Researcher: The target is the phosphocarrier protein HPr from Bacillota: MITTTVTLIFPEGMHARPASELVKLAGKFNSEIRIGQNGKFANAKSILGLMSLGIAGGTPITIECDGQDETEAMEKVSRFLTETA

The starting antibody Fv, numbered sequentially along each chain, is: VH: QVQLQQSGPELVKPGVSVKISCKASGYTFTSNRIYWVKQRPGQGLEWIGWIFYNNGNTKYNEKFKGKATLTADTSSSTASMQLSSLTSEDSAVYFCARRGFSDSDYWGQGTSVTVSS VL: DIVLTQSPASLAVSLGQRATISCRASESIFYVGFLNLNWYQQKPGQPPKLLIYRISDLASGIPARFSGSGSRTDFTLTINPVEADDVATYYCQQYNDGRYTFGSGTKLEIK

The predicted pose of the binder on its target:
């Protein structure tokens, strides 16, 4: 398992559109992928879980990837959460 | 609360096999990866291998290939380790462990295996 | 294989003083932009307990008198101030490319 903390780029936070795109990206990997903040976490492959976290834009979030493709999963997910739209 | 409950102590003769179980319970989300650790009396910790109990994928420390066999049963949330062809070098406490979210992990209570001559 | 060598093997520290435990890796543990060095505490008859993850991050419920630092091959666990409850063996641990390695261990005693 690998883990990192990043600042969420999306100004509106983890709402419907970013959550939907993250679920689609996360679904390409066999690894378990979790994101969380303040001791609360969700499966990144669950849109309802992601939206329920209530994560604000510009705040630190923790990413975990655990599986055989964990390195590629982390690279892609962390880039999605921190780099431009 | 997440709890890992391991099977009880084993006193066995050389040359036989033993199977140690590790059952997960609790509601808290945890990793699907279960890893196993050996600790001989008065010695340090030694990684044996891990298994993903959702798909059965494994990886072993080369030292334990042929010695340890990891299996998992998702229907019972149980991971198991079989130790084969036991010798006195296999006398140890064996732990199963899982990571929680980044800042926590969960360990079983340990299973003592004693190989008596 | 990465070898983690801890020093000292044991130390005795007076209550209220600082304890410093070193962990040296045989090669850099920098794995694809991630540093995966953890510290564990183990008391007799108990399983290991996570203290520090990612070199310096406190695990859940761990008091701030524990701290971790280091980079590349040289890592340090600091306990300041040492309390009676800290009598234990401390292990560094790394994860790299699907493999876990534990350090040789350091036993902390109170003078």
């Amino acid at each position: 398992m690998i883990t990192t903390t990043v600042t969420l780029i999306f100004p509106e936070g983890m709402h419907a559109r970013p959550a939907s795109e993250l679920v689609k990206l996360a679904g390409k990997f066999n690894s378990e992928i979790r994101i969380g903040q303040n001791g609360k976490f969700a499966n990144a492959k669950s849109i309802l879980g992601l939206m329920s976290l209530g994560i604000a834009g510009g705040t630190p979030i923790t990413i975990e990837c655990d599986g055989q493709d964990e390195t590629e999963a982390m690279e892609k997910v962390s880039r999605f959460l921190t780099e431009t739209a | 609360q997440v709890q890992l409950q391991q099977s009880g102590p084993e006193l066995v003769k050389p040359g036989v096999s033993v199977k140690i179980s590790c059952k997960a319970s609790g509601y808290t989300f945890t990793s699907n990866r279960i890893y196993w650790v050996k600790q001989r009396p008065g010695q340090g910790l030694e990684w044996i291998g891990w298994i993903f109990y959702n798909n059965g994928n494994t990886k072993y420390n080369e030292k334990f290939k042929g010695k340890a066999t990891l299996t998992a049963d998702t229907s019972s949330s149980t991971a198991s380790m079989q130790l084969s062809s036991l010798t006195s070098e296999d006398s140890a406490v064996y732990f199963c462990a899982r990571r929680g979210f980044s800042d926590s992990d969960y360990w079983g209570q340990g299973t003592s295996v004693t190989v008596s001559s | 294989d990465i070898v983690l060598t801890q020093s000292p093997a044991s130390l005795a520290v007076s209550l209220g003083q600082r304890a410093t435990i070193s962990c040296r890796a045989s090669e850099s543990i920098f794995y694809v932009g991630f540093l995966n060095l953890n510290w564990y505490q183990q008391k007799p008859g108990q399983p290991p307990k996570l203290l520090i993850y990612r070199i310096s991050d406190l695990a859940s419920g761990i008091p701030a008198r524990f701290s971790g630092s280091g980079s590349r091959t040289d890592f340090t666990l600091t306990i300041n101030p040492v309390e009676a409850d800290d009598v234990a063996t401390y292990y560094c641990q790394q994860y790299n490319d699907g493999r876990y390695t534990f350090g040789s261990g350091t036993k902390l005693e109170i003078k």

Modeller: All structures and binding outcomes here are computed predictions, not measurements.

Researcher: Does the heavy-chain pair H:S31N and H:F52Y improve binding?

Modeller: No, predicted binding is far worse. In the parent sequence, H:Ser31 hydrogen-bonds to target Asp66, and H:Phe52 rests against Asp66 and Gly67. Both replacements are larger and might crowd this patch, but the mutant has no reliable pose to confirm it.

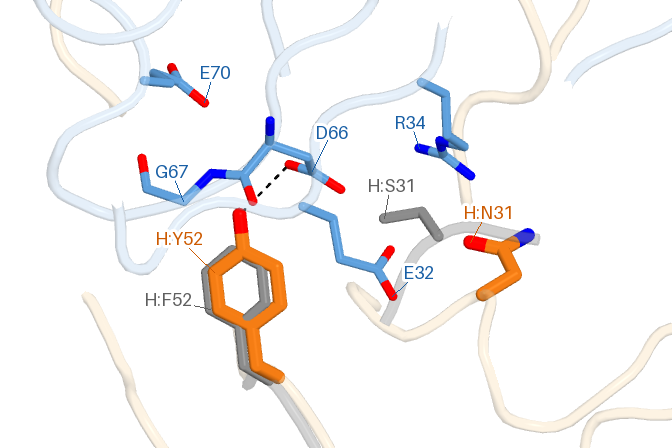
H:F52Y and H:S31N, with old side chains gray and new ones orange, near target Glu32, Asp66 and Gly67 in blue. Throughout, dashed lines are the polar contacts of just the one model drawn; a bond that most other predictions lack is treated as absent in the text.

Researcher: If H:S102Q and the light-chain change L:Y100W were the only differences, would binding remain the same?

Modeller: No, it is predicted to fall sharply. H:Ser102 hydrogen-bonds to target Thr3 and Glu64, while L:Tyr100 only grazes Met1. A longer glutamine may not fit those bonds, though the mutant's placement is uncertain.

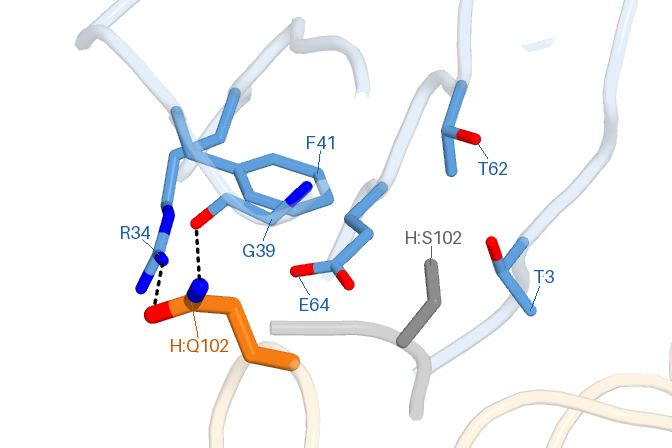
H:S102Q near target Thr3, Thr62 and Glu64.

Researcher: Do H:R33K and H:S102G leave binding unchanged?

Modeller: No, predicted binding goes up, and this becomes the parent sequence. H:Lys33 keeps the salt bridge to target Asp66 but loses the one to Glu70, and H:Gly102 retains only the backbone hydrogen bond to Glu64. Target Glu32 gains contacts with H:Ser31 and H:Phe52, while Gln68 and Thr62 lose packing. The smaller residues may let the loops settle differently, but the contacts alone don't explain the gain.

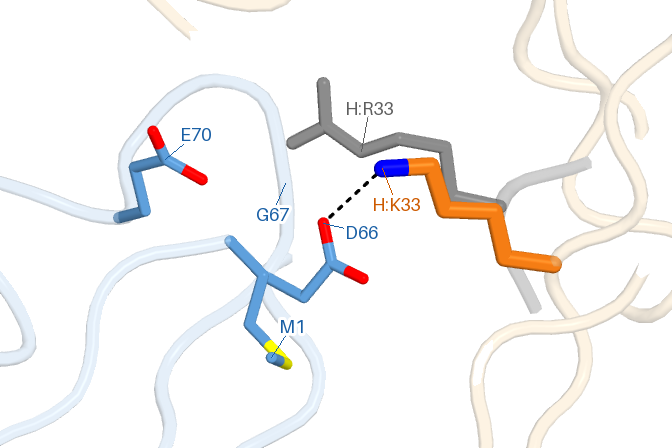
H:R33K near target Asp66 and Glu70.

Researcher: If we introduce L:Y31G, L:Y95P and L:G98F, should we expect improvement?

Modeller: No, expect a steep decline, with no dependable pose. Gone are the hydrogen bonds from L:Tyr31 to target Thr71 and from L:Tyr95 to Glu70 and the Met1 backbone, along with both rings' packing. Those losses may be responsible, as may new bulk at L:98 beside target Glu70.

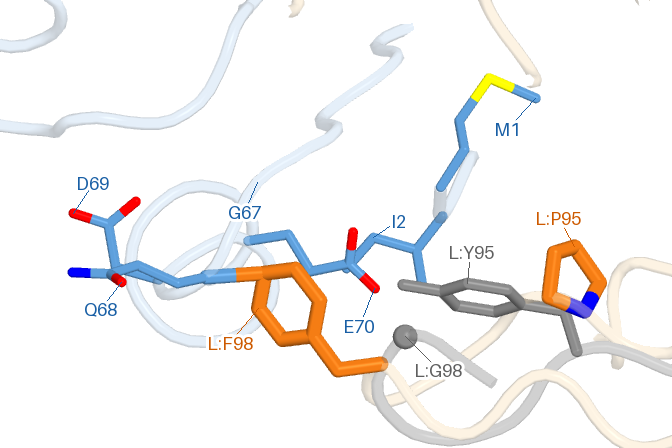
L:Y95P and L:G98F near target Met1, Ile2 and Glu70.

Researcher: Do H:R99N, L:N36L and L:Y95R reduce binding?

Modeller: Yes, predicted binding drops greatly. All three original residues touch target Met1, L:Asn36 only lightly. The new contacts are unresolved, but replacing all three plausibly disrupts the fit around the target's N-terminus.

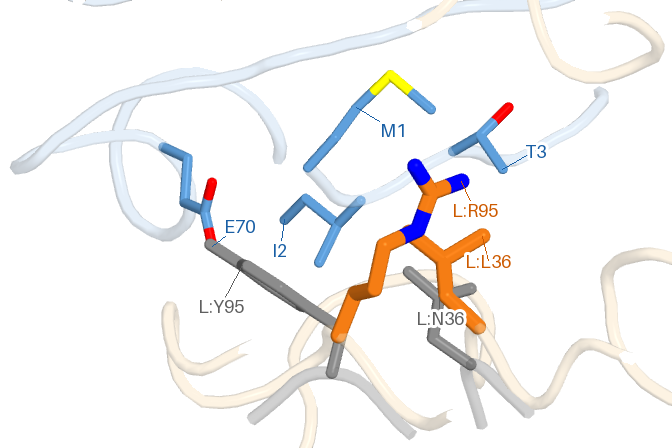
L:Y95R and L:N36L, laid onto the parent's pose, near target Met1 and Glu70.

Researcher: Do H:G102W and L:F34S improve binding?

Modeller: No, the prediction is roughly neutral, so the parent sequence stays. H:Trp102 trades a backbone hydrogen bond for packing against target Gly36, Thr62 and Glu64. L:Ser34 gives up the phenylalanine's contacts with target Ile2, Thr4 and Met74 and merely brushes Thr3. Gain and loss may cancel.

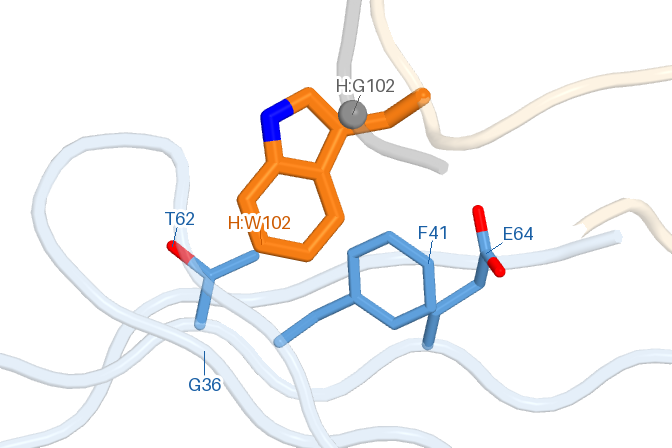
H:G102W near target Gly36, Thr62 and Glu64.

Researcher: With only H:N32Y, H:F101N and L:R54S changed, would binding remain the same?

Modeller: No, a large decrease is predicted. In the parent sequence, H:Asn32 hydrogen-bonds to target Glu32, H:Phe101 lies against Arg34 and Phe41, and L:Arg54 meets Thr3. The mutant cannot be placed confidently, perhaps because asparagine and serine cover less surface than the side chains they replace.

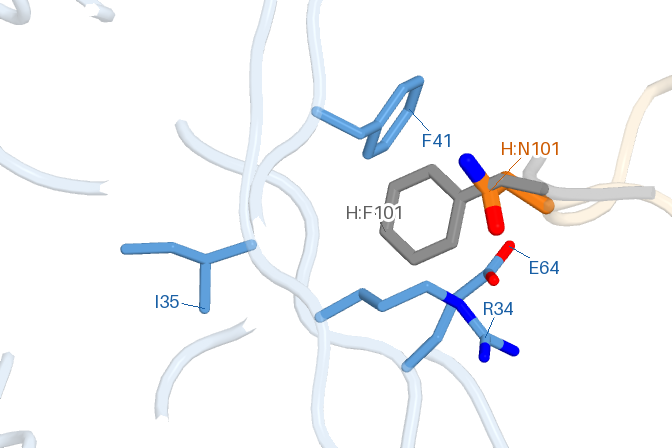
H:F101N, laid onto the parent's pose, near target Arg34 and Phe41.

Researcher: Do L:F34L and L:Y95H leave binding unchanged?

Modeller: No, predicted binding goes down, and the pose is uncertain. Leucine remains hydrophobic, as suits target Ile2 and Met74, but histidine may be too short to reproduce the tyrosine's bonds to Met1 and Glu70. Neither change is isolated.

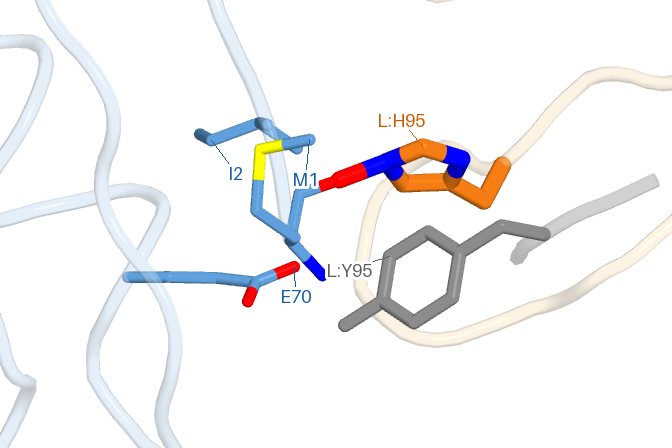
L:Y95H near target Met1, Ile2 and Glu70.

Researcher: Do L:F34W and L:N36S reduce binding?

Modeller: No, predicted binding holds, though neither is carried forward. L:Trp34 keeps the contacts with target Ile2, Thr4 and Met74 and adds Thr71 and Glu75. L:Ser36 grazes target Met1, as asparagine does. The wider coverage brings no evident benefit.

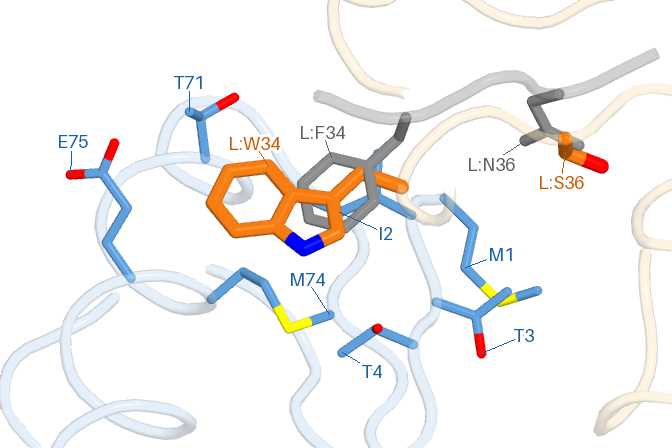
L:F34W and L:N36S near target Met1, Ile2, Met74 and Glu75.

Researcher: Should we expect improvement from H:F101G, L:R54Y and L:Y100N?

Modeller: No, expect a severe decline, without a trustworthy pose. Glycine removes the ring lying against target Arg34 and Phe41 and may loosen the loop. The light-chain changes, beside target Thr3 and Met1, could also contribute.

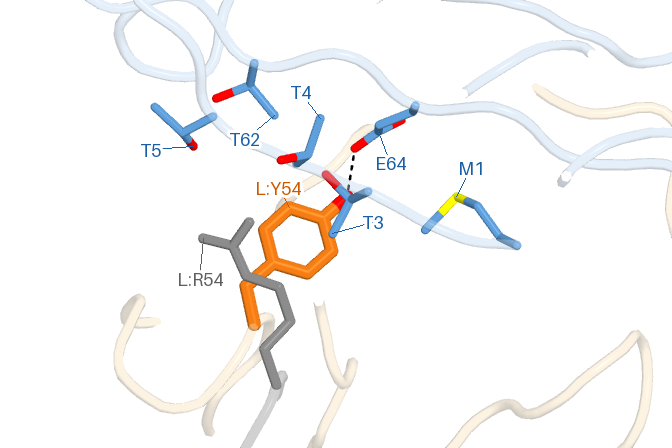
L:R54Y near target Thr3, Thr5 and Glu64.

Researcher: Do H:F101P, L:R54N and L:Y95D improve binding?

Modeller: No, predicted binding is worse. H:Pro101 still meets target Arg34 and Phe41, and L:Asn54 still meets Thr3. L:Asp95 holds target Met1 but replaces the hydrogen bond to Glu70 with a nearby negative charge, probably repelling it. L:Gly98 gains a backbone bond to that glutamate, while H:Ser31 loses its bond to target Glu32.

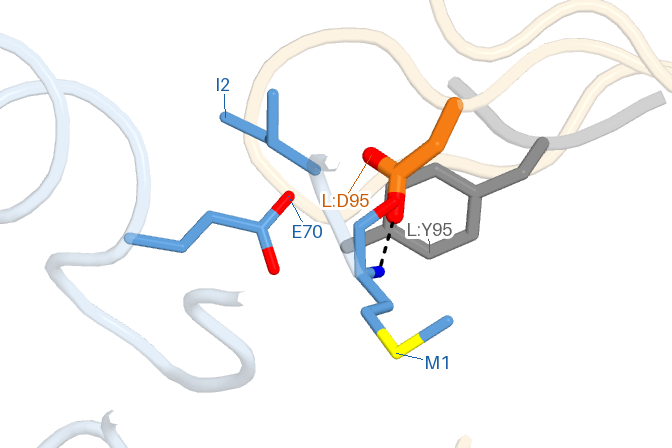
L:Y95D near target Met1 and Glu70.

Researcher: If H:T30R, H:K33R and L:Y31F were the only differences, would binding stay the same?

Modeller: No, it is predicted to decrease greatly. L:Phe31 lacks the hydroxyl for bonding to target Thr71, H:Arg30 may bring like charge near target Arg34, and H:Arg33 restores the larger side chain beside Asp66. With the pose unsettled, these remain possible causes.

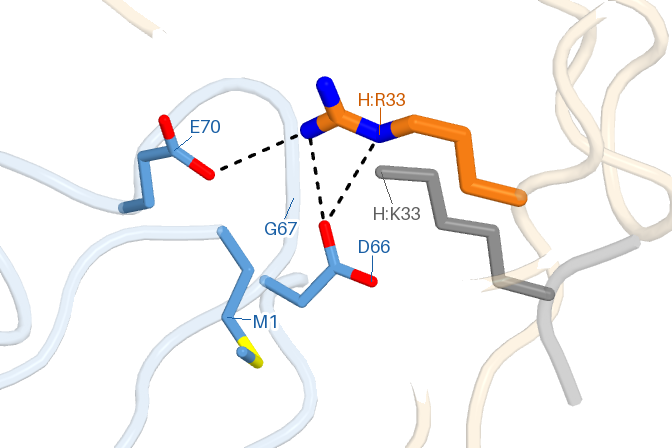
H:K33R near target Asp66 and Glu70.

Researcher: Do H:F52Y, L:G33F and L:F34Y leave binding unchanged?

Modeller: No, predicted binding rises, and all three enter the parent sequence. The pose shifts: H:Tyr52 lies against target Gly67 and Gln68, leaving Glu32 and Asp66. L:Tyr34 keeps target Ile2 and Met74 but loses Thr4, which L:Phe33 now brushes. H:Asn57 regains target Gln68 and H:Phe101 gains Met1 and Glu32, while H:Ser31 and H:Asn32 lose their bonds to Glu32. H:F52Y also appears in the poorly faring first mutant, so its accompanying changes seem to matter.

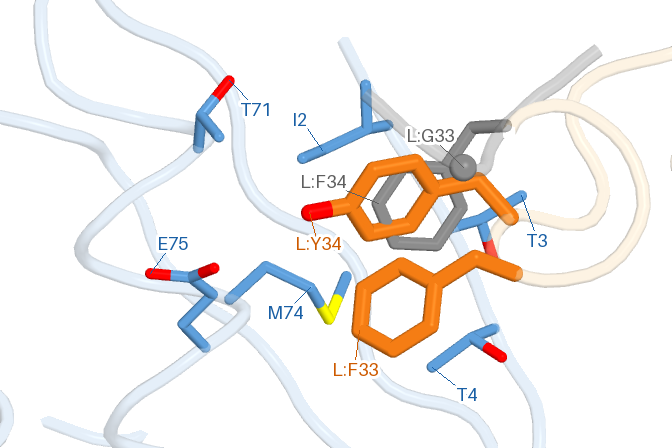
L:F34Y and L:G33F near target Ile2, Thr4 and Met74.

Researcher: Do H:R99N and H:G102D reduce binding?

Modeller: Yes, heavily, by prediction. H:Arg99 now only skims target Met1 and Asp66, while the H:Gly102 backbone bonds to Glu64. Aspartate could repel that glutamate, although no reliable pose shows this.

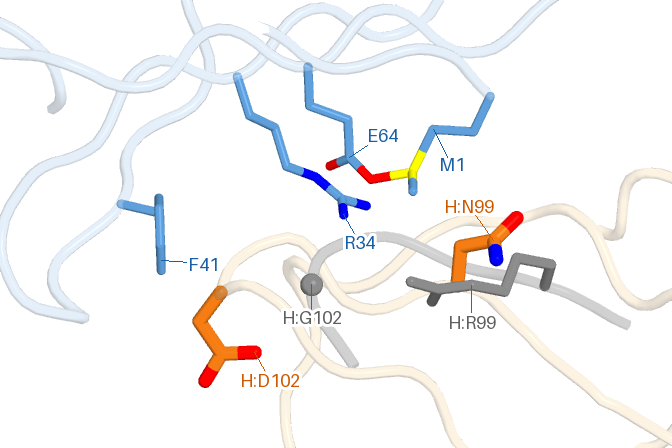
H:G102D and H:R99N near target Met1 and Glu64.

Researcher: If we introduce H:S31N and L:Y31L, should the binder improve?

Modeller: Yes, improvement is expected, and both are kept. H:Asn31 exchanges serine's hydrogen bond to target Asp66 for a light touch on Glu32. Neither tyrosine nor leucine at L:31 makes steady contact in this pose. The contacts don't account for the gain.

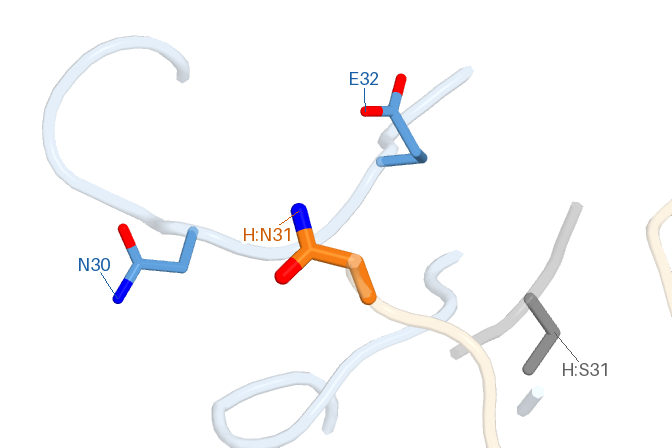
H:S31N, with the earlier binder laid onto the new pose, near target Asn30 and Glu32.

Researcher: Do H:Y52D and L:Y95F improve binding?

Modeller: No, predicted binding is far worse, with no clear pose. H:Tyr52 both covers target Gly67 and Gln68 and bonds to their backbone, which a short aspartate probably cannot do in this acidic region. L:Phe95 keeps a ring but lacks the hydroxyl for target Glu70.

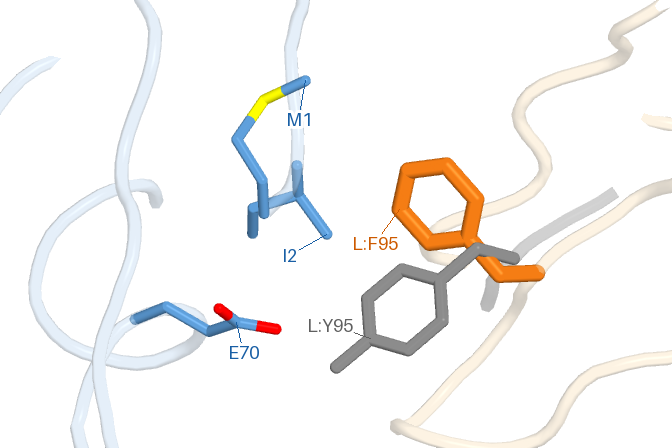
L:Y95F, laid onto the parent's pose, near target Met1, Ile2 and Glu70.

Researcher: With H:G100Y and H:G102K as the only differences, would binding remain the same?

Modeller: No, modelled binding falls steeply. H:Gly100 sits at the edge of target Met1 and Asp66, and H:Gly102 bonds to Glu64. Replacing both may distort the loop, though the new arrangement is uncertain. Bulk at H:102 alone is a weak explanation, given the neutral tryptophan mutant.

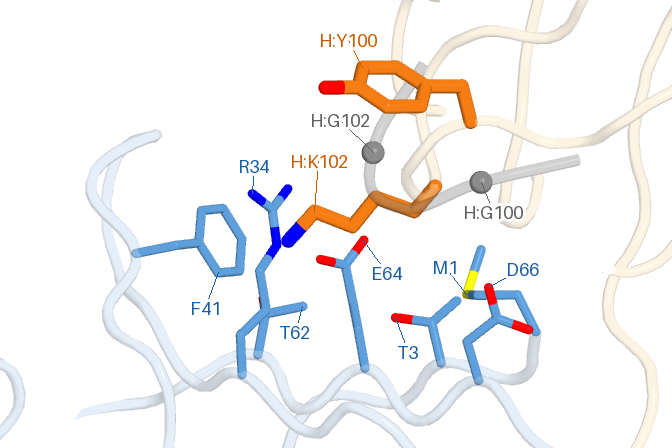
H:G102K and H:G100Y, laid onto the parent's pose, near target Met1, Glu64 and Asp66.

Researcher: Do H:Y53L and H:S104N leave binding unchanged?

Modeller: No, predicted binding goes up, and both are kept. Neither position contacts the target steadily, before or after. H:Asn31, however, gains a hydrogen bond to the target's Asn30 backbone and packing against Gly67, suggesting an indirect effect through loop shape.

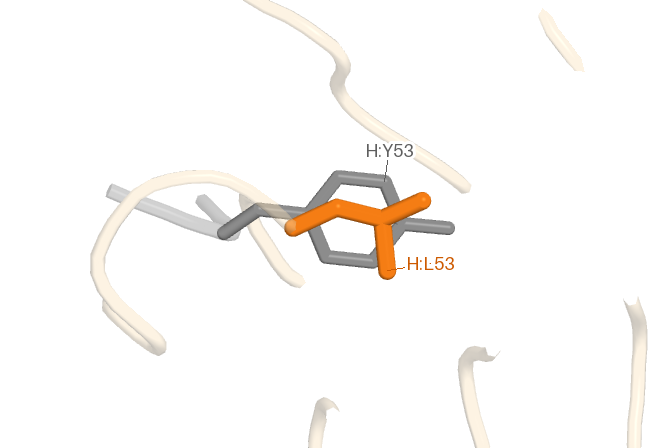
H:Y53L, with no target residue close enough to be drawn.

Researcher: Which design is best overall?

Modeller: This last mutant, predicted to bind far better than the start. It carries H:S31N, H:R33K, H:F52Y, H:Y53L, H:S102G, H:S104N, L:Y31L, L:G33F and L:F34Y.

Its sequence is: VH: QVQLQQSGPELVKPGVSVKISCKASGYTFTNNKIYWVKQRPGQGLEWIGWIYLNNGNTKYNEKFKGKATLTADTSSSTASMQLSSLTSEDSAVYFCARRGFGDNDYWGQGTSVTVSS VL: DIVLTQSPASLAVSLGQRATISCRASESIFLVFYLNLNWYQQKPGQPPKLLIYRISDLASGIPARFSGSGSRTDFTLTINPVEADDVATYYCQQYNDGRYTFGSGTKLEIK

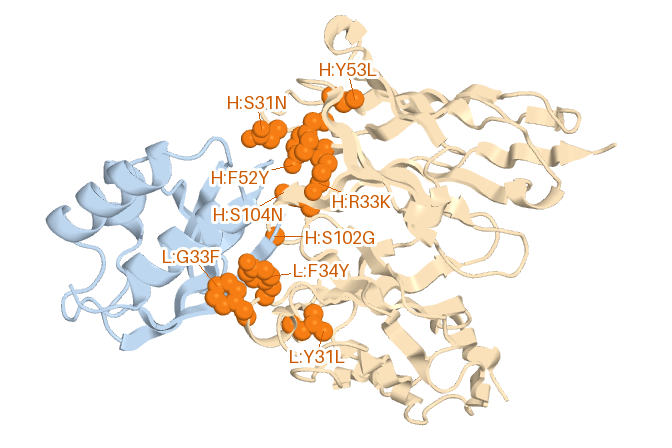
The final complex, with the target pale blue, the binder pale orange and side chains that differ from the start as orange spheres.

Researcher: What does this target want from a binder?

Modeller: The predictions favor aromatic packing bordered by hydrogen bonds. That means tyrosine at L:95 for target Met1, Ile2 and Glu70, phenylalanine at H:101 across Glu32, Arg34 and Glu64 through Asp66, and tyrosine at H:52 for Gly67 and Gln68. Rings at L:33 and L:34 cover target Met74, though L:34 tolerates some variety.

Around them, L:Phe33, L:Leu35 and L:Asn36 hydrogen-bond along the target's N-terminal stretch, and asparagines at H:31, H:55 and H:57 engage its loops. H:Arg98 and L:Arg54 form salt bridges with target Asp66 and Glu64 respectively, and glycine at H:102 offers Glu64 a backbone bond.

The predictions disfavor mutants that replace L:Tyr95, replace H:Phe101 together with L:Arg54, or put aspartate near the target's acidic residues. Since every mutant combines changes, each single-position preference is an inference.